Designing a nanobody against a bacterial acyl carrier protein

The target was a bacterial acyl carrier protein, with this sequence: MTNSQDIAQRVRQVLAQQARLSHDALTLDDTADLYQAGMTSHASVNVMLALEAEFDVEFPDHMLTRAVFASISAITAAVARLTDA

The starting binder was a nanobody (VHH), with this sequence: QVQLVESGGGLVQAGGSLRLSCAASGFTFIIALMAWFRRAPGKEREFVAAIEWSSGELFYTDSVKGRFTISRDHAKNTVSLQMNSLRPEDTAVYYCATLPEDNGHLYWGQGTRVTVSA

The site on the target included the nonpolar V45, M48, L49 and L64, the more polar Y35, S41 and H42, the acidic E52, D56 and E58, and the basic R66. Numbering runs sequentially along each chain, not by an antibody scheme. All structures and binding outcomes here were computed, not measured. Each design added one or more swaps to the running best, initially the starting nanobody, and was compared with it.

The first design carried H105R in CDR3, and in a word, its predicted effect was neutral. Neither it nor the starting nanobody could be placed reliably on the target, so there were no contacts to compare. The swap was not kept.

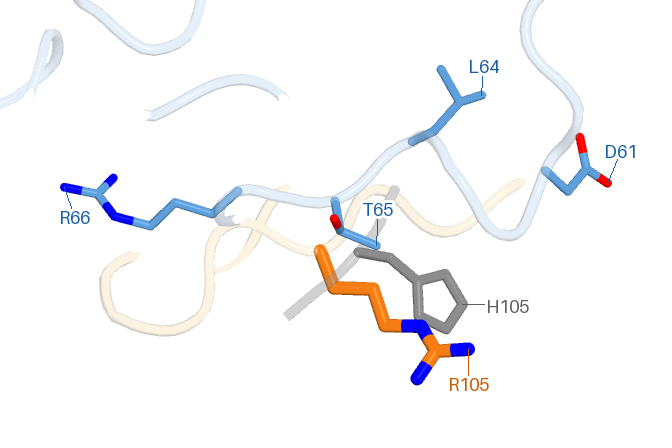
H105R near target D61, L64, T65 and R66, with the old side chain in gray, the new one in orange and target residues in blue. Each close-up shows one of several predicted models, with close polar atoms joined by dashes; only those that persist from model to model count as bonds in the text.

Carrying E52R and F59M in CDR2 and L106P in CDR3, the binder was expected to attach less firmly. Its placement remained uncertain, so no contact explained the decline, and all three swaps were dropped.

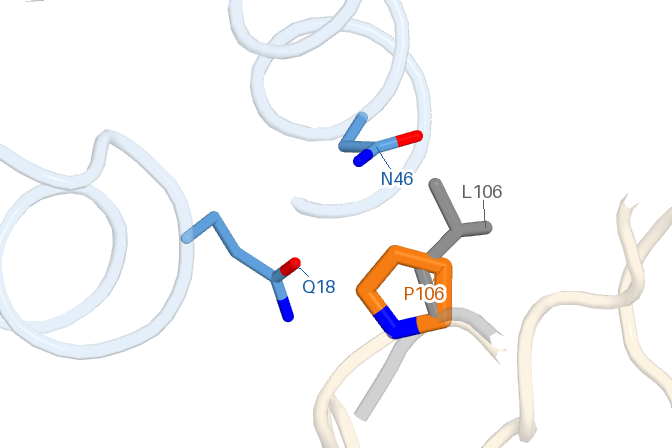
L106P near target Q18 and N46, with the old binder laid onto the new pose.

The G104Q variant, altered in CDR3, gained a great deal of predicted affinity. The binder now had a well-defined position, in which Q104 lay against target R66 and the two residues shared a backbone hydrogen bond. Glycine could make that bond too, so glutamine probably helped by adding packing surface or restraining a flexible loop. This became the running best.

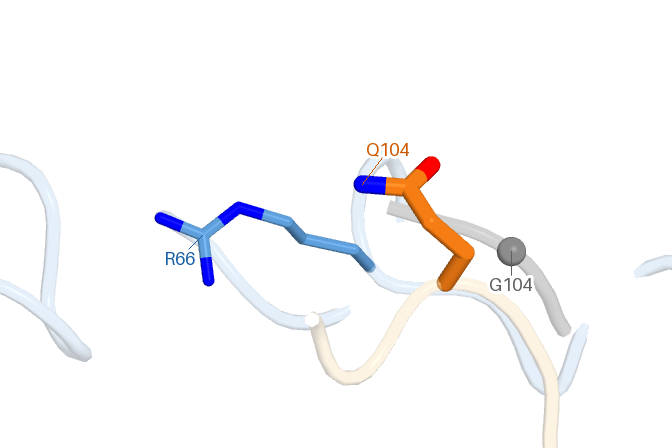
G104Q beside target R66.

Upon L33H in CDR1, the complex was predicted to form far less readily. Leucine had rested against target H42, whereas with histidine the binder had no dependable placement. A polar ring was apparently a poor substitute for a nonpolar side chain here, and L33 stayed.

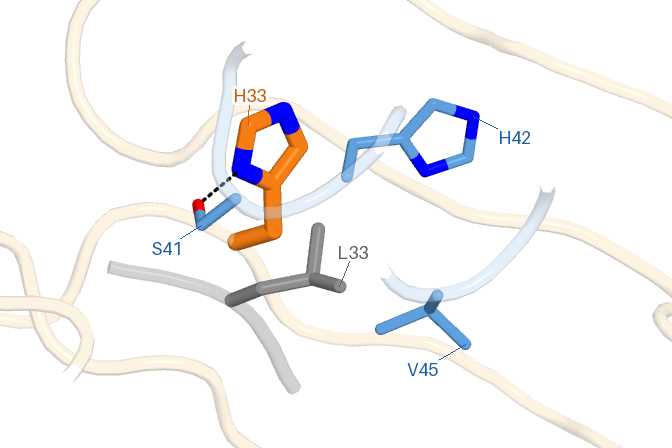
L33H with target S41, H42 and V45.

For D102R in CDR3, the one-word prediction was worse. Both side chains only grazed target R66, though a positive charge near that arginine may have been unfavorable. Elsewhere, binder F47 met target H42 and Q104 gained hydrogen bonds, but binder R39 lost its salt bridge to target E58, and binder R45 lost contacts with target E58 and F59. The swap was discarded.

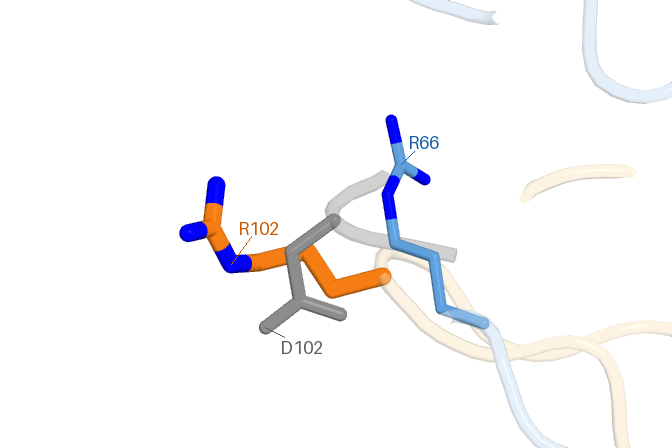
D102R beside target R66.

With L99Y, P100S and L106K in CDR3, the binder was expected to hold far less firmly. L99 had lain against target S41, which P100 only brushed, and L106 had met target L64 through both packing and a backbone hydrogen bond. The variant could not be placed with confidence and was set aside. Losing two leucines was a plausible cause, but no swap could be singled out.

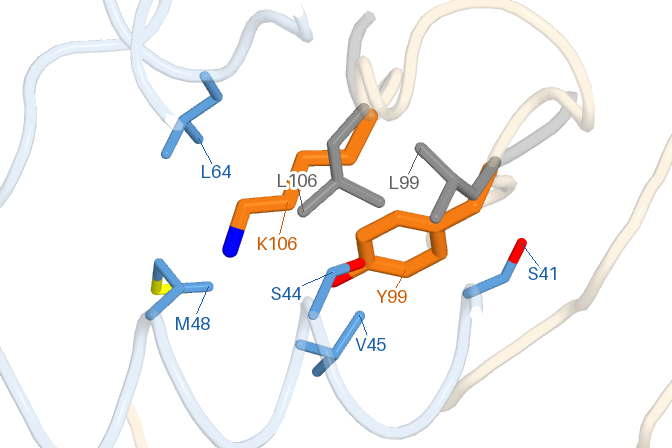
L106K and L99Y near target S41, V45, M48 and L64, with the variant laid onto the earlier design's pose.

The variant with P100E, D102E and L106Y gained predicted affinity. E100 made no lasting contact, and E102 still only skimmed target R66. Y106 gave up leucine's backbone hydrogen bond but spread across target V45, M48 and L64. Binder R45, F47 and L99 picked up packing on target M48, H42 and V45 respectively, while L99 and N103 lost contacts around target S41. Fuller cover of the nonpolar patch seemed the likeliest benefit, although the tyrosine was not tested alone. All three swaps entered the running best.

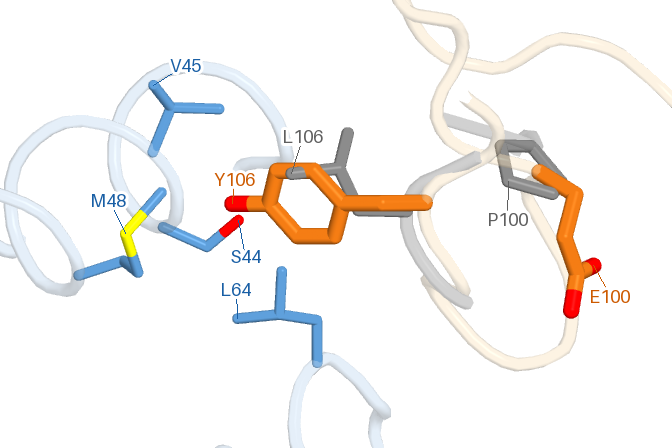
L106Y and P100E with target S44, V45, M48 and L64.

After F59D in the binder's CDR2, the modelled complex formed less readily. Aspartate touched target H42, as phenylalanine had, but the surrounding interface shifted. Despite some new contacts, binder F37 came off target V45 and L49, and binder R45 came off target M48. That lost packing may have outweighed the gains, and phenylalanine stayed.

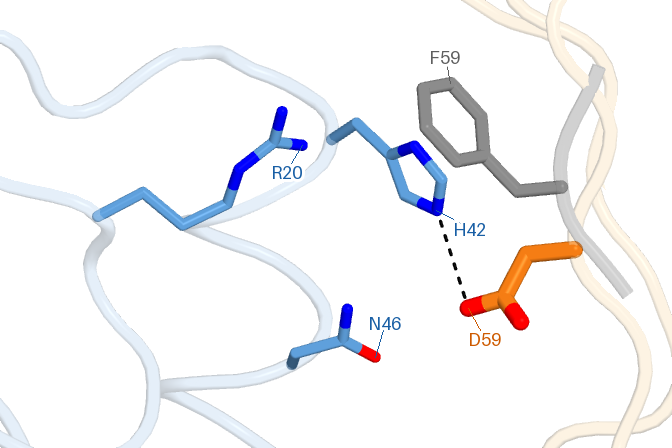
Binder F59D with target R20, H42 and N46.

Summed up briefly, the prediction for Y106N was far worse. Tyrosine had covered target V45, M48 and L64, and with asparagine no reliable binding arrangement emerged. This single swap suggested that a small polar side chain could not do the ring's job on a hydrophobic surface. Y106 was retained.

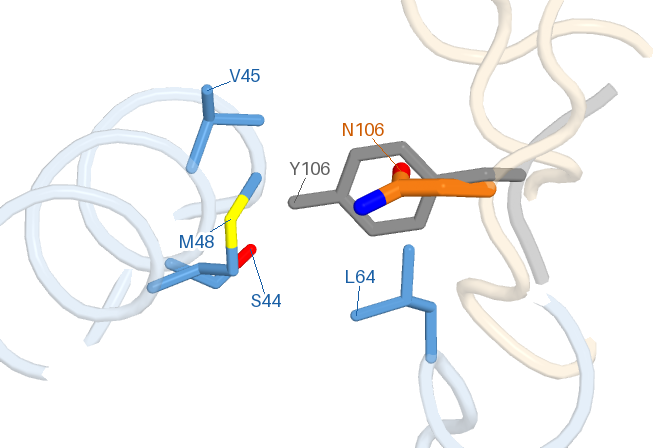
Y106N with target S44, V45, M48 and L64.

Carrying F59Q, the binder was predicted to attach less firmly. Glutamine still lay against target H42 and added hydrogen bonds to target H42 and N46. Yet among other shifts, binder L33 left target H42, and binder F37 again left target V45 and L49. Both polar replacements had thus disturbed the same packing, and new hydrogen bonds, which must compete with water, apparently did not repay the cost. The running best stood.

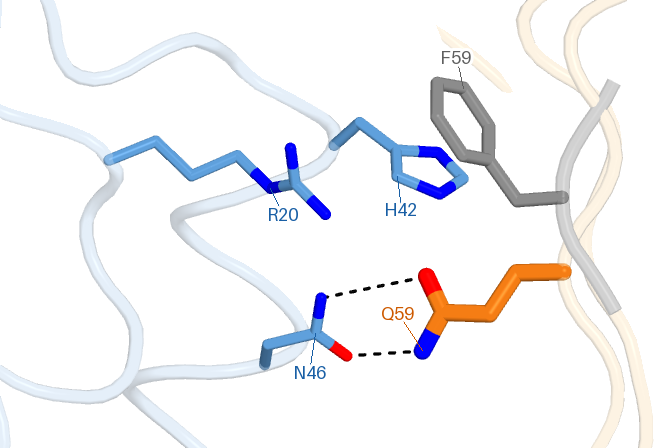
Binder F59Q with target R20, H42 and N46.

The H105R variant of the current running best gained predicted affinity. Histidine had hydrogen-bonded to the backbone of target L64, while arginine scarcely reached that residue, so the contacts did not explain the gain. The swap was carried forward. It had been neutral in the starting nanobody, a reminder that a swap's effect can depend on the sequence around it.

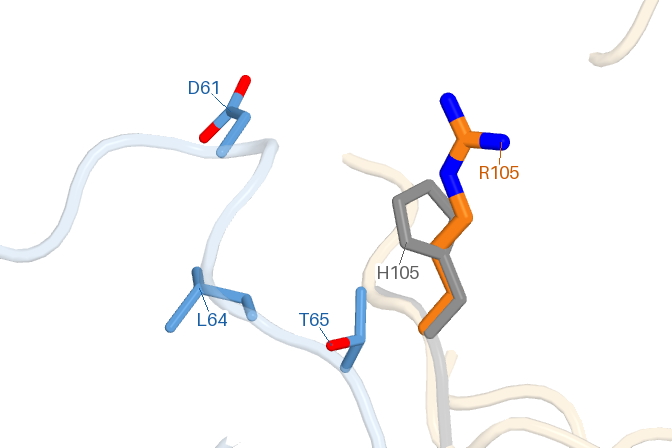
H105R with target D61, L64 and T65.

Upon N103T, Q104M and Y106L, the complex was expected to form far less readily. T103 kept the backbone hydrogen bond that N103 was by then making with target R66. M104 still packed against target Y35 and R66 but lacked glutamine's hydrogen bond to target S41. L106 regained its backbone bond to target L64 but no longer covered target V45 and M48. Either loss could have contributed, and the design was dropped.

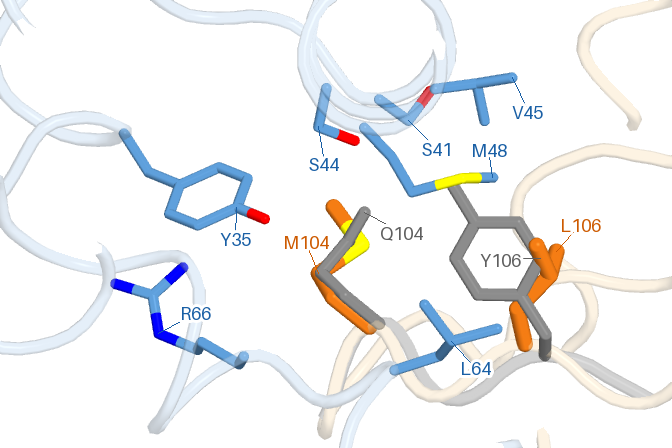
Q104M and Y106L with target Y35, S41, V45, M48, L64 and R66.

For Q104M alone, the computed verdict in a word was worse. Methionine touched target Y35, S41 and R66, but the hydrogen bond to S41 was gone. Since the two side chains are similar in size, glutamine's amide probably mattered, and it was kept. The decline was smaller than with the triple swap, implying that the other two swaps together had added to that loss.

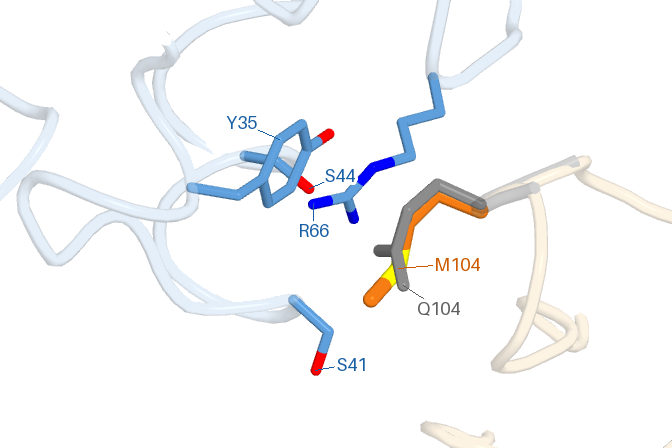
Q104M with target Y35, S41, S44 and R66.

With L33T, the binder was predicted to hold far less firmly. Leucine had been sitting against target S41 and H42, and the threonine variant found no convincing position. Histidine and threonine had now both fared badly, suggesting a need for leucine's shape and nonpolar character. L33 remained.

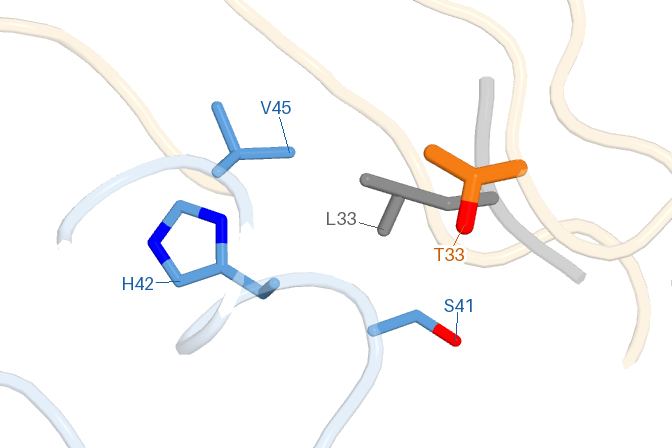
L33T with target S41, H42 and V45.

The variant combining L99T, N103G and Y106W lost a great deal of predicted affinity. Beforehand, L99 had contacted target S41 and V45, N103 had bonded to the backbone of target R66, and Y106 had covered the nonpolar patch. Afterward, the binder's position was too uncertain to read. Tryptophan might have been too bulky, glycine too flexible or threonine too polar, but these could not be separated. None was kept.

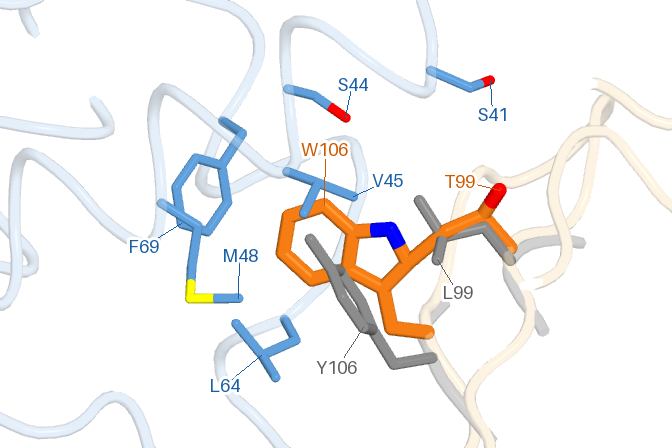
Y106W and L99T with target S41, V45, M48 and L64.

After E102W and Q104F, the modelled complex formed far less readily. W102, like glutamate, hardly met target R66. F104 lay against target Y35, T65 and R66 but offered no hydrogen bond to target S41. That loss echoed the methionine result, though the swap at 102 may have shared the blame. The running best was unchanged.

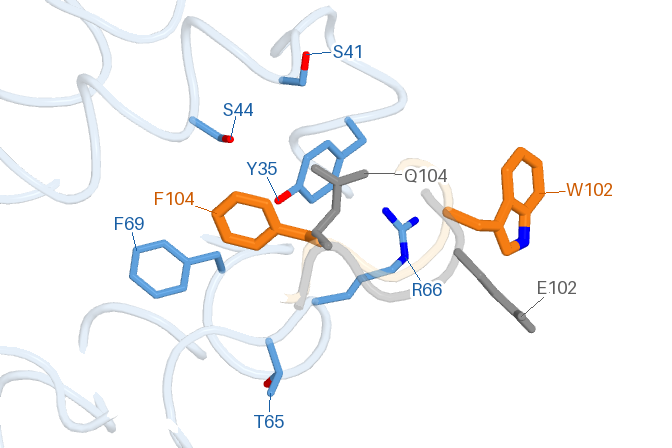
Q104F and E102W with target Y35, S41, T65 and R66.

For L99I with N103T, the prediction in a word was better. I99 touched target S41 and V45 more lightly than leucine had, and T103 preserved the backbone hydrogen bond to target R66, so the contacts offered no clear reason. Both new side chains branch close to the backbone and might have steadied CDR3, but neither could be credited alone. Both joined the running best.

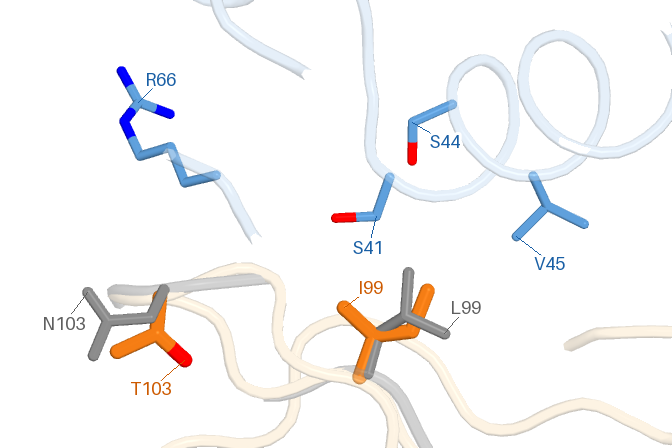
L99I and N103T with target S41, S44, V45 and R66.

That design was the best overall, and it was predicted to bind far better than the start, with a confidently modelled interface. It carried L99I, P100E, D102E, N103T, G104Q, H105R and L106Y, all in CDR3.

Its sequence was: QVQLVESGGGLVQAGGSLRLSCAASGFTFIIALMAWFRRAPGKEREFVAAIEWSSGELFYTDSVKGRFTISRDHAKNTVSLQMNSLRPEDTAVYYCATIEEETQRYYWGQGTRVTVSA

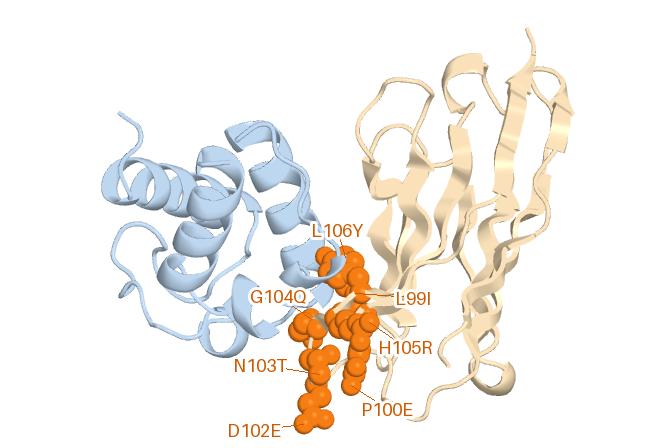
The whole final complex, with the target in pale blue, the binder in pale orange and side chains that differ from the start as orange spheres.

Against this target, the predictions favored nonpolar cover supported by a few well-placed polar contacts. In CDR3, that meant tyrosine at 106 across target V45, M48 and L64, glutamine at 104 packing against target Y35 and R66 while bonding to S41, and a backbone at 103 paired with that of target R66. Around target H42, they favored leucine at binder position 33 and phenylalanine at 59. They also preferred R105, and I99 together with T103, for less evident reasons.

The framework supplied much of the remaining modelled interface, although it was never varied. Binder F37 covered target V45 and L49, F47 met target H42, and W108 met target L64. Binder R39 and R45 formed salt bridges with target E58 and E52 respectively, while binder E44 sat near the like-charged target D56.

The predictions disfavored polar replacements at binder positions 33 and 59, a small polar residue at 106, arginine at 102, and residues at 104 that lacked glutamine's amide. They also argued against accepting a new hydrogen bond at the price of established nonpolar packing.